Biochemist: The target is baculoviral IAP repeat-containing protein 5.1 from Cucujiformia.

Target sequence: MIVNSQPVHSNLNYFDQQQRRETFKKWVFKENQPCNADKMAEAGFIFTGSLRDPDSAACFFCNKHLDGWEAADDPWKEHLNHAKECDFAKMQVAQDNWTLAQWLDLHYKYQQIVIDKMYQEKRNAVTKMFNKLKRRADIY

Starting minibinder: MTEEELIEEIKELAKEVFPDNEKAQKLVEDFLEFQRKYYPSPSEFESLLRPFLSFMRNQARKAR

Here is the predicted structure of the unmutated complex.
Amino acid sequence: MIVNSQPVHSNLNYFDQQQRRETFKKWVFKENQPCNADKMAEAGFIFTGSLRDPDSAACFFCNKHLDGWEAADDPWKEHLNHAKECDFAKMQVAQDNWTLAQWLDLHYKYQQIVIDKMYQEKRNAVTKMFNKLKRRADIY
Amino acid sequence: MTEEELIEEIKELAKEVFPDNEKAQKLVEDFLEFQRKYYPSPSEFESLLRPFLSFMRNQARKAR
């Protein structure tokens, strides 16, 4: 495999819903509201915000970033509406209700996403290196 | 837990979840063997094993 300076599967731990839930320690909405941290984690989100941006989250699976959440939002619905091709979002049910076949299929699809990302990153790096060499060669 | 302990617990859970289904038990074993080859780094393979263990524990709890 390609580069070892960064973990290739950095979000793999987030297949565990409890690990996603633990990222929402400073989530903007309370447990009695529909868009609460438990529901965000259930729908595949991890917290990506800060004190200045307390309602920013991203799906661990498809990397869609969403902010501007409202207390009455349904995280599952918002996930699918904004990321129609996300296979995690298409589940629309908690992991507790997945079959073994569904878990394996979703993990396979995640591996495909990572492989495609690694390929694109490698391609982009080669292109950037060639462009730098070409500019240097042009001064001859 | 060591990698081998994680694997053995997942295999035991598979027997609990699928007690009459040796094909399903074998599927779980084959999945682990495939993923072992795909994730050669111990830390990456463990990052797969722990969520899968959590999933299988929940499946076993529901089967009881």

Nothing here has been measured; all structures and effects on binding are computed predictions.

The first change is L48F, in binder helix 3, where the leucine rests against target W103 and H107. Does this mutant bind less or more avidly than the starting design?

Structural biologist: More avidly, by prediction, so it becomes our reference. F48 keeps both partners, and binder E44 gains hydrogen bonds to target V8 and H9. A ring may fit better beside two aromatic neighbours.

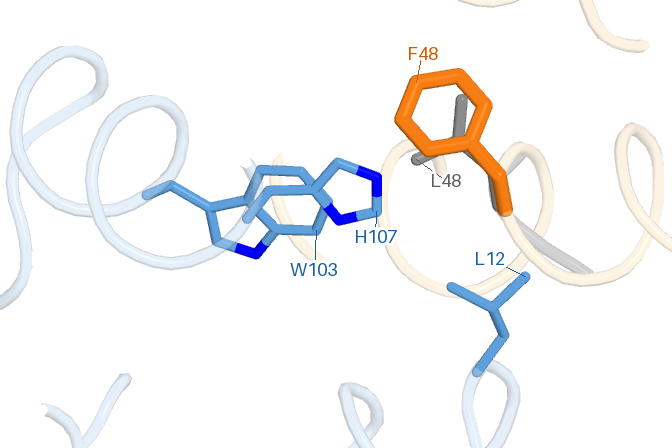
L48F beside target W103 and H107, with the old side chain gray, the new one orange and target residues blue. Only one of the repeated predictions is pictured each time, with dashes for its possible hydrogen bonds; the text follows the consensus of the predictions, so the two can differ.

Biochemist: Next come Q35Y, Y39I and K62T. The old residues hydrogen-bond to target Q111, to H107 and Q111, and to the D96 backbone, respectively. Is affinity lost or gained?

Structural biologist: The predicted loss is large. Binder Y35 lies against target H107 and Q111, I39 only grazes target L12, and T62 has no lasting partner. Giving up those hydrogen bonds together probably hurts.

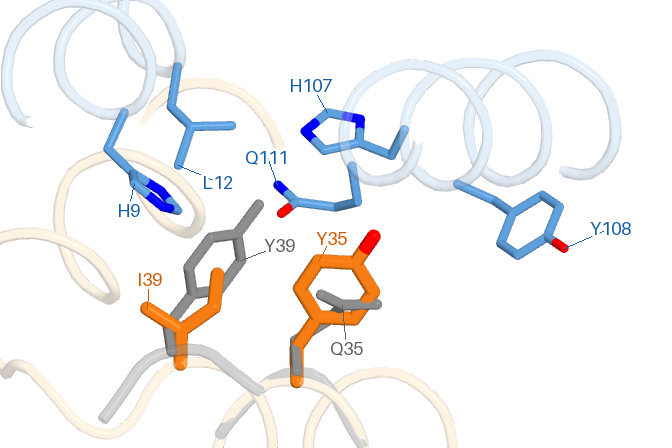
Y39I and Q35Y near target H9, L12, H107 and Q111.

Biochemist: Suppose we swap in L27I, F34E and S47A. In helix 2, L27 brushes target L100 and F34 brushes Q111; in helix 3, S47 meets target L12. Is that an upgrade?

Structural biologist: Yes, a predicted upgrade, and the new reference. Binder A47 keeps target L12, while I27 and E34 contribute little contact. Binder V28 now reaches target L100, and P51 reaches W103, which binder F48 releases. Alanine may suit its nonpolar neighbour, but no change earns sole credit.

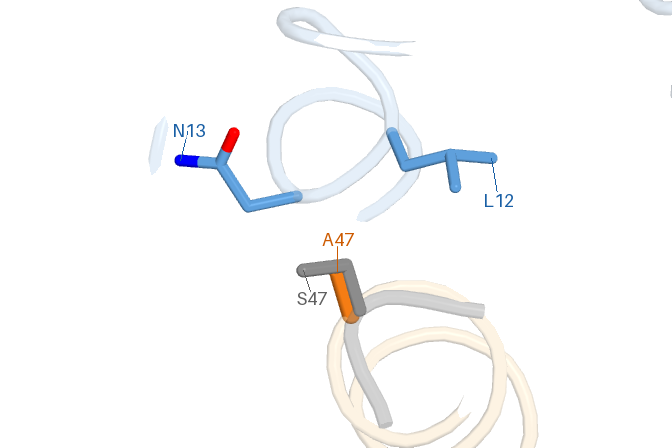
S47A beside target L12 and N13.

Biochemist: Binder Y38 touches target H9, Q111 and I115, F48 touches H107, and Q59 bonds to the W98 backbone. Were the binder to carry Y38S, F48E and Q59E, how would it fare?

Structural biologist: Likely far worse than the reference, with no reliable binding pose. Replacing two interface rings with a small polar group and a charge probably removes too much packing.

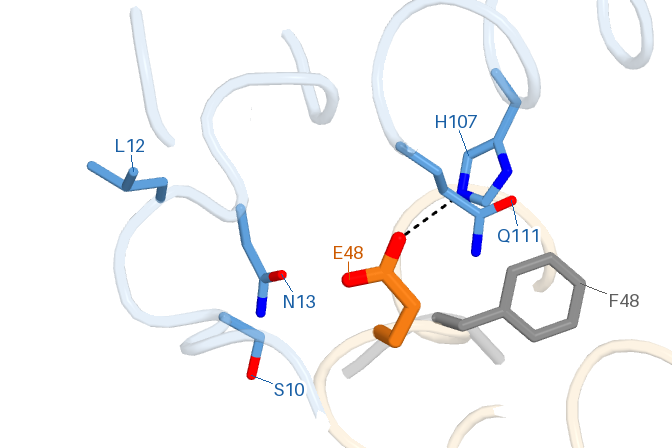
F48E near target L12, H107 and Q111.

Biochemist: Could Q35D, F48Q and F52Y tighten the hold? Binder Q35 bonds to target Q111, F48 meets H107, and F52 sits against L100 and W103.

Structural biologist: No, a far looser hold is expected, and the binder cannot be placed with confidence. Extra polarity at binder positions 48 and 52 may disagree with this largely nonpolar surface.

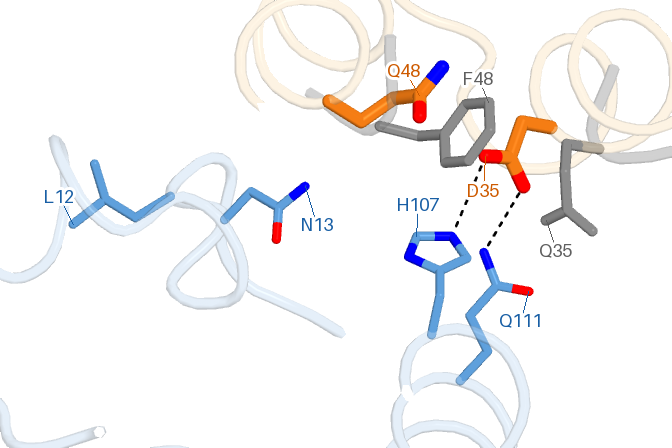
F48Q and Q35D near target L12, H107 and Q111.

Biochemist: Take D20Q, P51I and R64Q. Only the proline, in helix 3, has steady partners: target N13, F15, D16 and W103. Is binding less or more avid?

Structural biologist: Less avid, in the model. I51 trades target D16 for L12, while binder V28 loses target L100 and F55 loses W98. The bulkier side chain may disturb nearby packing, although the two loop changes could also matter.

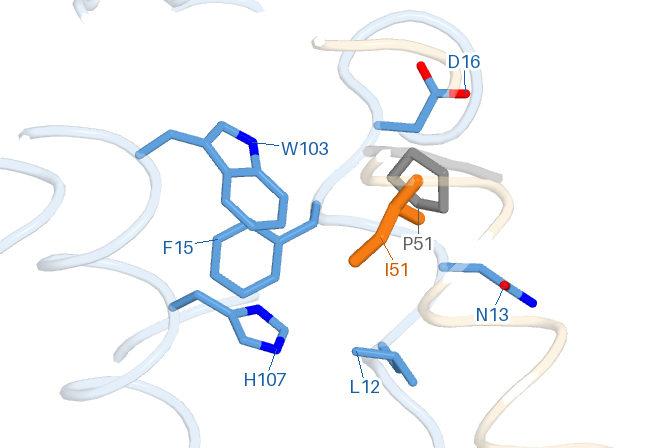
P51I among target L12, N13, F15, D16 and W103.

Biochemist: Do Y38F, R50I and P51V lose or gain affinity? Binder Y38 hydrogen-bonds to target H9, R50 has no stable partner, and P51 occupies the patch around target F15.

Structural biologist: They lose predicted affinity. F38 keeps target Q111 and I115 but drops H9, V51 drops target D16, and I50 stays unengaged. The missing tyrosine hydroxyl is one plausible cause.

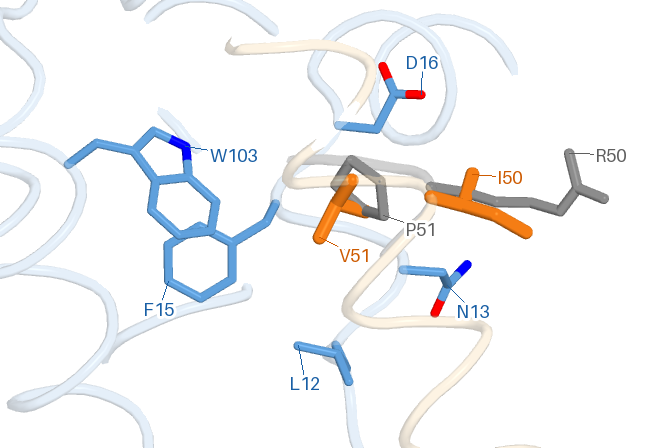
P51V and R50I near target N13, F15, D16 and W103.

Biochemist: Suppose helix 3 takes F52Y, F55G and N58D. Both phenylalanines cover target L100 and W103, F55 also meets target W98, and N58 bonds to target D96. Would that be an upgrade?

Structural biologist: No, a steep predicted downgrade, without a trustworthy pose. Glycine removes a ring and tends to weaken helices, which may compound the cost of burying a new hydroxyl.

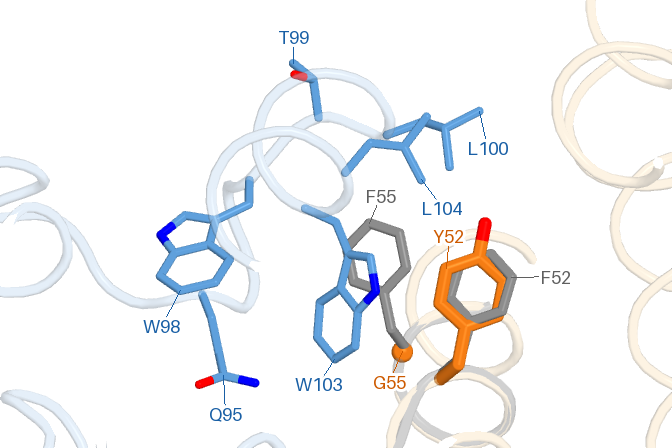
F55G and F52Y, overlaid on the reference pose, near target W98, L100 and W103.

Biochemist: How would the binder fare with Y38I alone? That helix 2 tyrosine spans target H9, Q111 and I115.

Structural biologist: Likely worse than the reference. Isoleucine merely skims target Q111, and binder E44 also loses a hydrogen bond to target H9. The site seems to reward tyrosine's reach and hydroxyl.

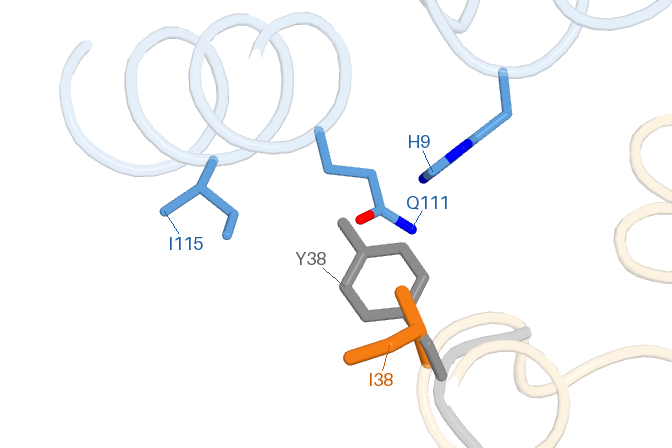
Y38I beside target H9, Q111 and I115.

Biochemist: Could E44S, P51Y and F52Y give a tighter hold? Binder E44 bonds to target V8 and H9, while P51 and F52 both adjoin target W103.

Structural biologist: No, the computed hold is much looser, and no convincing pose emerges. Crowding around target W103 is possible. Every mutant with F52Y has done badly, though none isolates it.

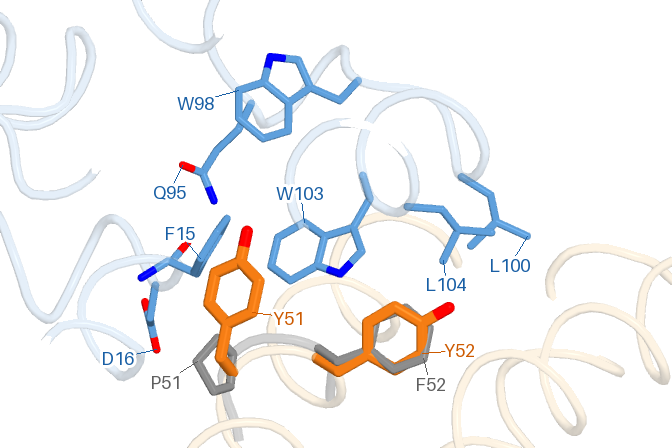
P51Y and F52Y, overlaid on the reference pose, near target F15, L100 and W103.

Biochemist: Consider I27E, Y38D and F52L. Binder I27 lightly touches target L100 and L104, Y38 bridges H9 and I115, and F52 covers L100 and W103. Less or more avid?

Structural biologist: Far less avid, the model predicts, with the placement too uncertain to read contacts. Losing two rings while putting acids near nonpolar residues is a likely burden.

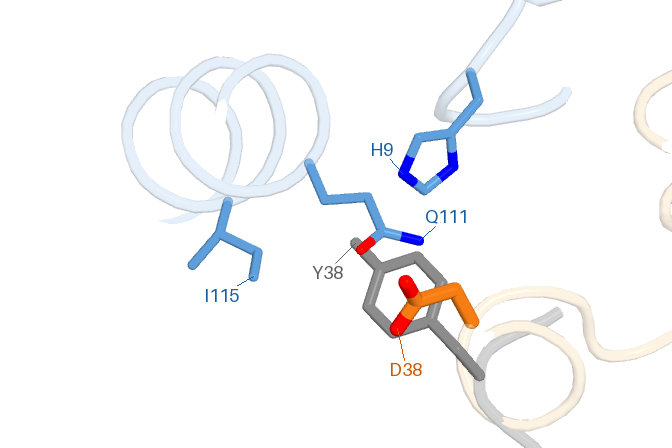
Y38D, overlaid on the reference pose, near target H9, Q111 and I115.

Biochemist: What happens to affinity with F31I, Y38S and F55L? Binder F31 lies against target L104 and H107, Y38 against H9, Q111 and I115, and F55 against W98, L100 and W103.

Structural biologist: Predicted affinity falls sharply, again with no dependable pose. Three smaller side chains probably cannot cover the surface that the rings do.

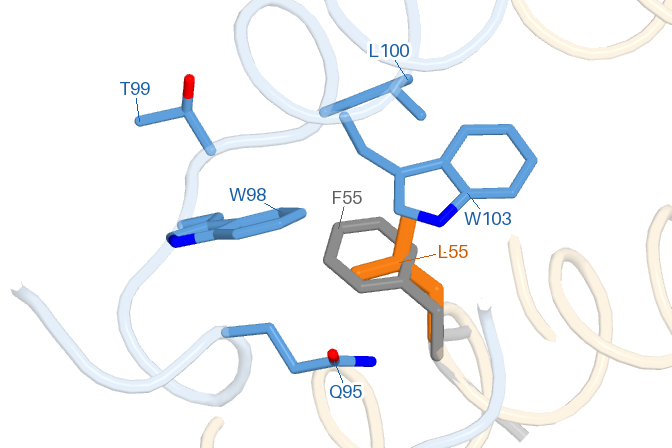
F55L near target W98, L100 and W103.

Biochemist: Suppose we make Q35N, Y38H and F52L, where the old residues bond to target Q111, bond to H9, and cover L100 and W103, respectively. An upgrade?

Structural biologist: No, a modelled downgrade. Binder N35 preserves its bond, but H38 loses target H9 and L52 loses target L100. Shorter reach at those two positions may explain it.

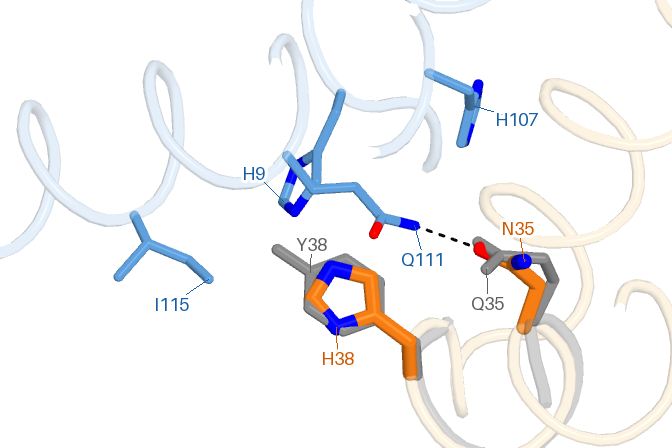
Y38H and Q35N near target H9, Q111 and I115.

Biochemist: How would I27T, F48L and P51S fare? Binder I27 brushes target L100 and L104, F48 meets H107, and P51 contacts N13, F15, D16 and W103.

Structural biologist: Likely on par with the reference, which stays. T27 grazes target L104, and L48 meets target W103 and H107. Binder S51 bonds to the target L12 backbone and S54 to target D16, perhaps offsetting the lost proline packing.

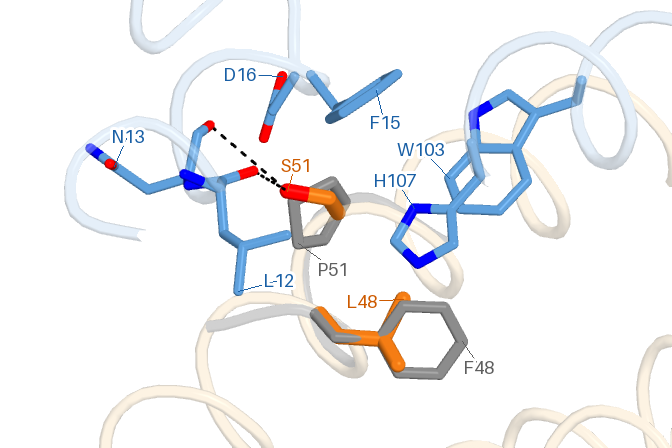
P51S and F48L near target L12, D16, W103 and H107.

Biochemist: Could L6M, F18E and P51I tighten the hold? Binder L6, in helix 1, has no steady target contact, loop residue F18 touches target L100, and P51 sits by target F15.

Structural biologist: Yes, a tighter hold is predicted, and this becomes the reference. I51 nestles against target L12, F15 and W103, E18 keeps target L100, and M6 remains unengaged. Binder F48, F52 and M56 pick up target W103, L104 and L100, respectively. Broader nonpolar packing may be responsible, but P51I also appears in a losing mutant, so its companions seem to matter.

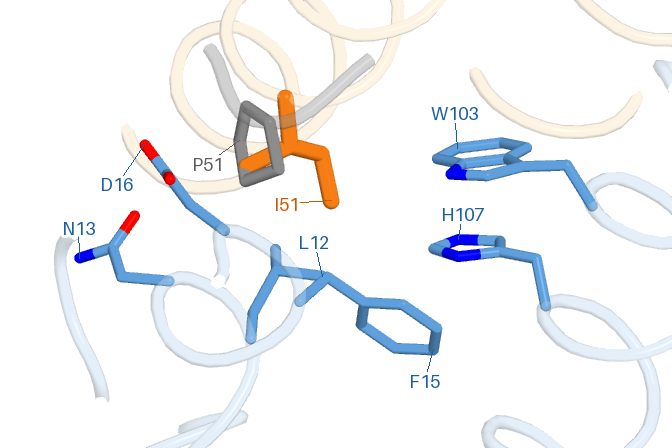
P51I among target L12, F15 and W103.

Biochemist: Binder F52 now touches target L100, W103 and L104. Does F52L alone bind less or more avidly?

Structural biologist: Less avidly, by prediction. Leucine retains only target W103, and binder Y38 and E44 lose bonds to target H9. The full ring appears necessary to span all three partners.

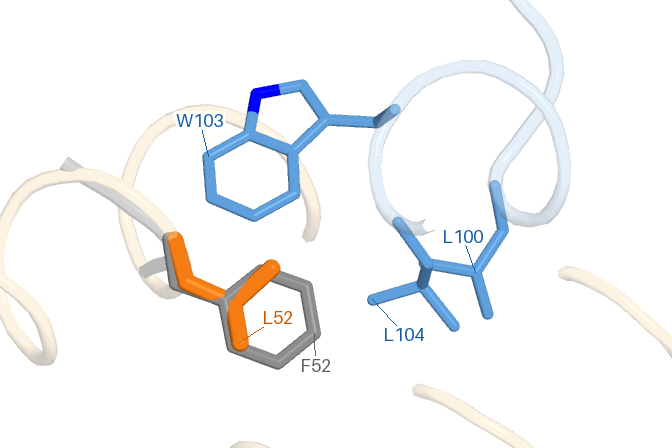
F52L beside target L100, W103 and L104.

Biochemist: Do F31L, E44Y and N58Q lose or gain affinity? Binder F31 contacts target W103, L104, H107 and Y108, while E44 bonds to target H9 and N58 to D96.

Structural biologist: A large loss is expected. Y44 makes several contacts, including a bond to target H107, and Q58 keeps target D96. However, L31 scarcely reaches target L104, suggesting that the new contacts cannot replace central packing.

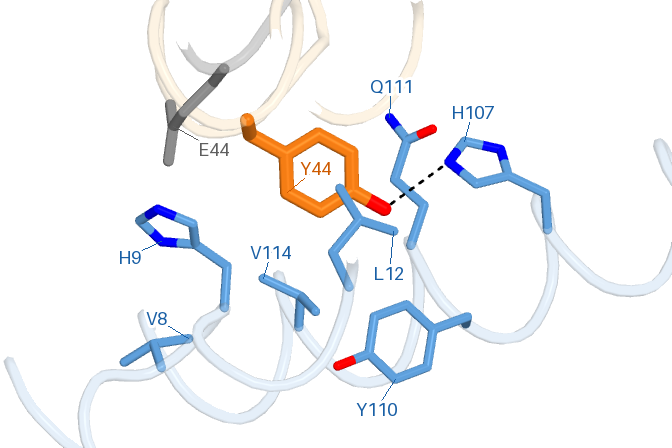
E44Y near target H9, L12, H107, Q111 and V114.

Biochemist: Suppose we introduce E34F, Y38I and F55A. Binder E34 now bonds to target Y108, Y38 to H9, and F55 covers W98, L100 and W103. Is that an upgrade?

Structural biologist: No, a severe predicted downgrade, and the binder shifts position. F34 leans on target Y108, I38 hardly reaches Q111, and A55 keeps only W103. Shrinking two anchors probably outweighs adding one ring.

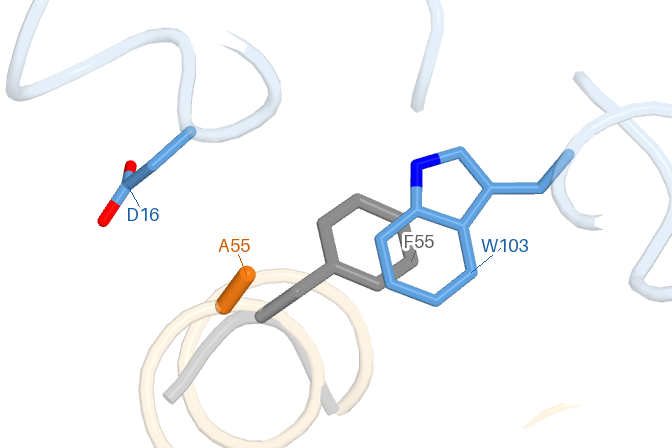
F55A near target D16 and W103, with the reference binder overlaid on the new pose.

Biochemist: Were the binder to carry R61P, late in helix 3 where the arginine has no lasting target contact, how would it fare?

Structural biologist: Likely far worse than the reference. Proline has no steady partner either, so local contacts don't explain it. It may distort the helix, since it cannot donate a backbone hydrogen bond. Farther off, binder E18 loses target L100, and Y38 and E44 lose bonds to target H9.

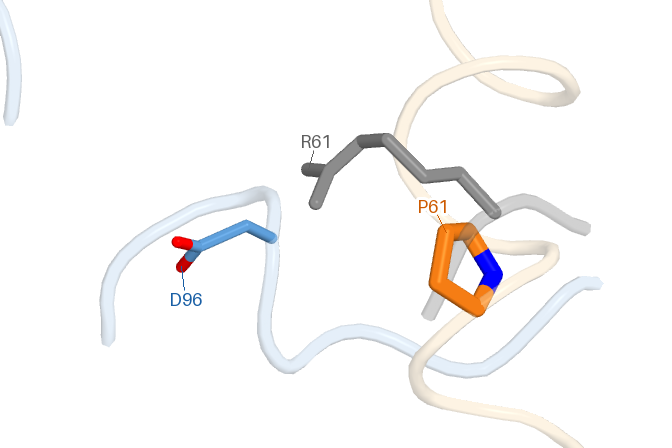
R61P with target D96.

Biochemist: Which design comes out best overall?

Structural biologist: The one carrying L6M, F18E, L27I, F34E, S47A, L48F and P51I. It is predicted to bind far better than the start, with a confidently modelled interface.

Final sequence: MTEEEMIEEIKELAKEVEPDNEKAQKIVEDFLEEQRKYYPSPSEFEAFLRIFLSFMRNQARKAR

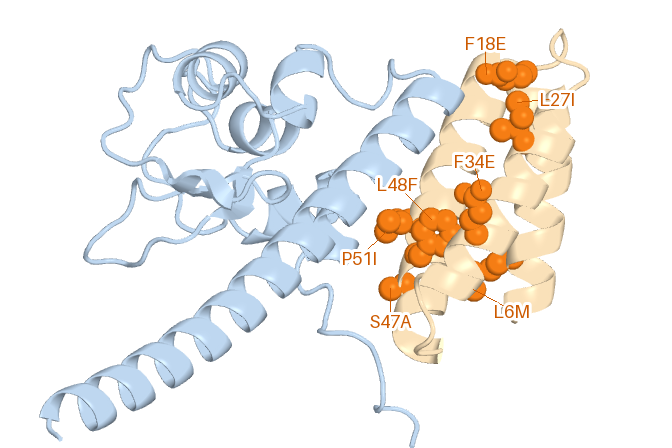
The final complex, with the target pale blue, the binder pale orange and side chains that differ from the start as orange spheres.

Biochemist: What does this target want from a binder?

Structural biologist: The predictions favor an aromatic core, with binder F31, F48, F52 and F55 covering target W98, L100, W103, L104, H107 and Y108. Single changes support phenylalanine over leucine at 48 and 52, although leucine at 48 is tolerated in one combination. The evidence for 31 and 55 comes from grouped changes. Position 51 depends on context, with isoleucine in the best design.

Around that core, they favor hydrogen bonds: binder Y38 and E44 to target H9, binder Q35 and Y39 to target Q111, and binder N58 and K62 to target D96. Every mutant that replaces Y38 fares worse. They disfavor shrinking the core rings, making them polar or charged, and putting proline late in helix 3, even at a position with no target contact.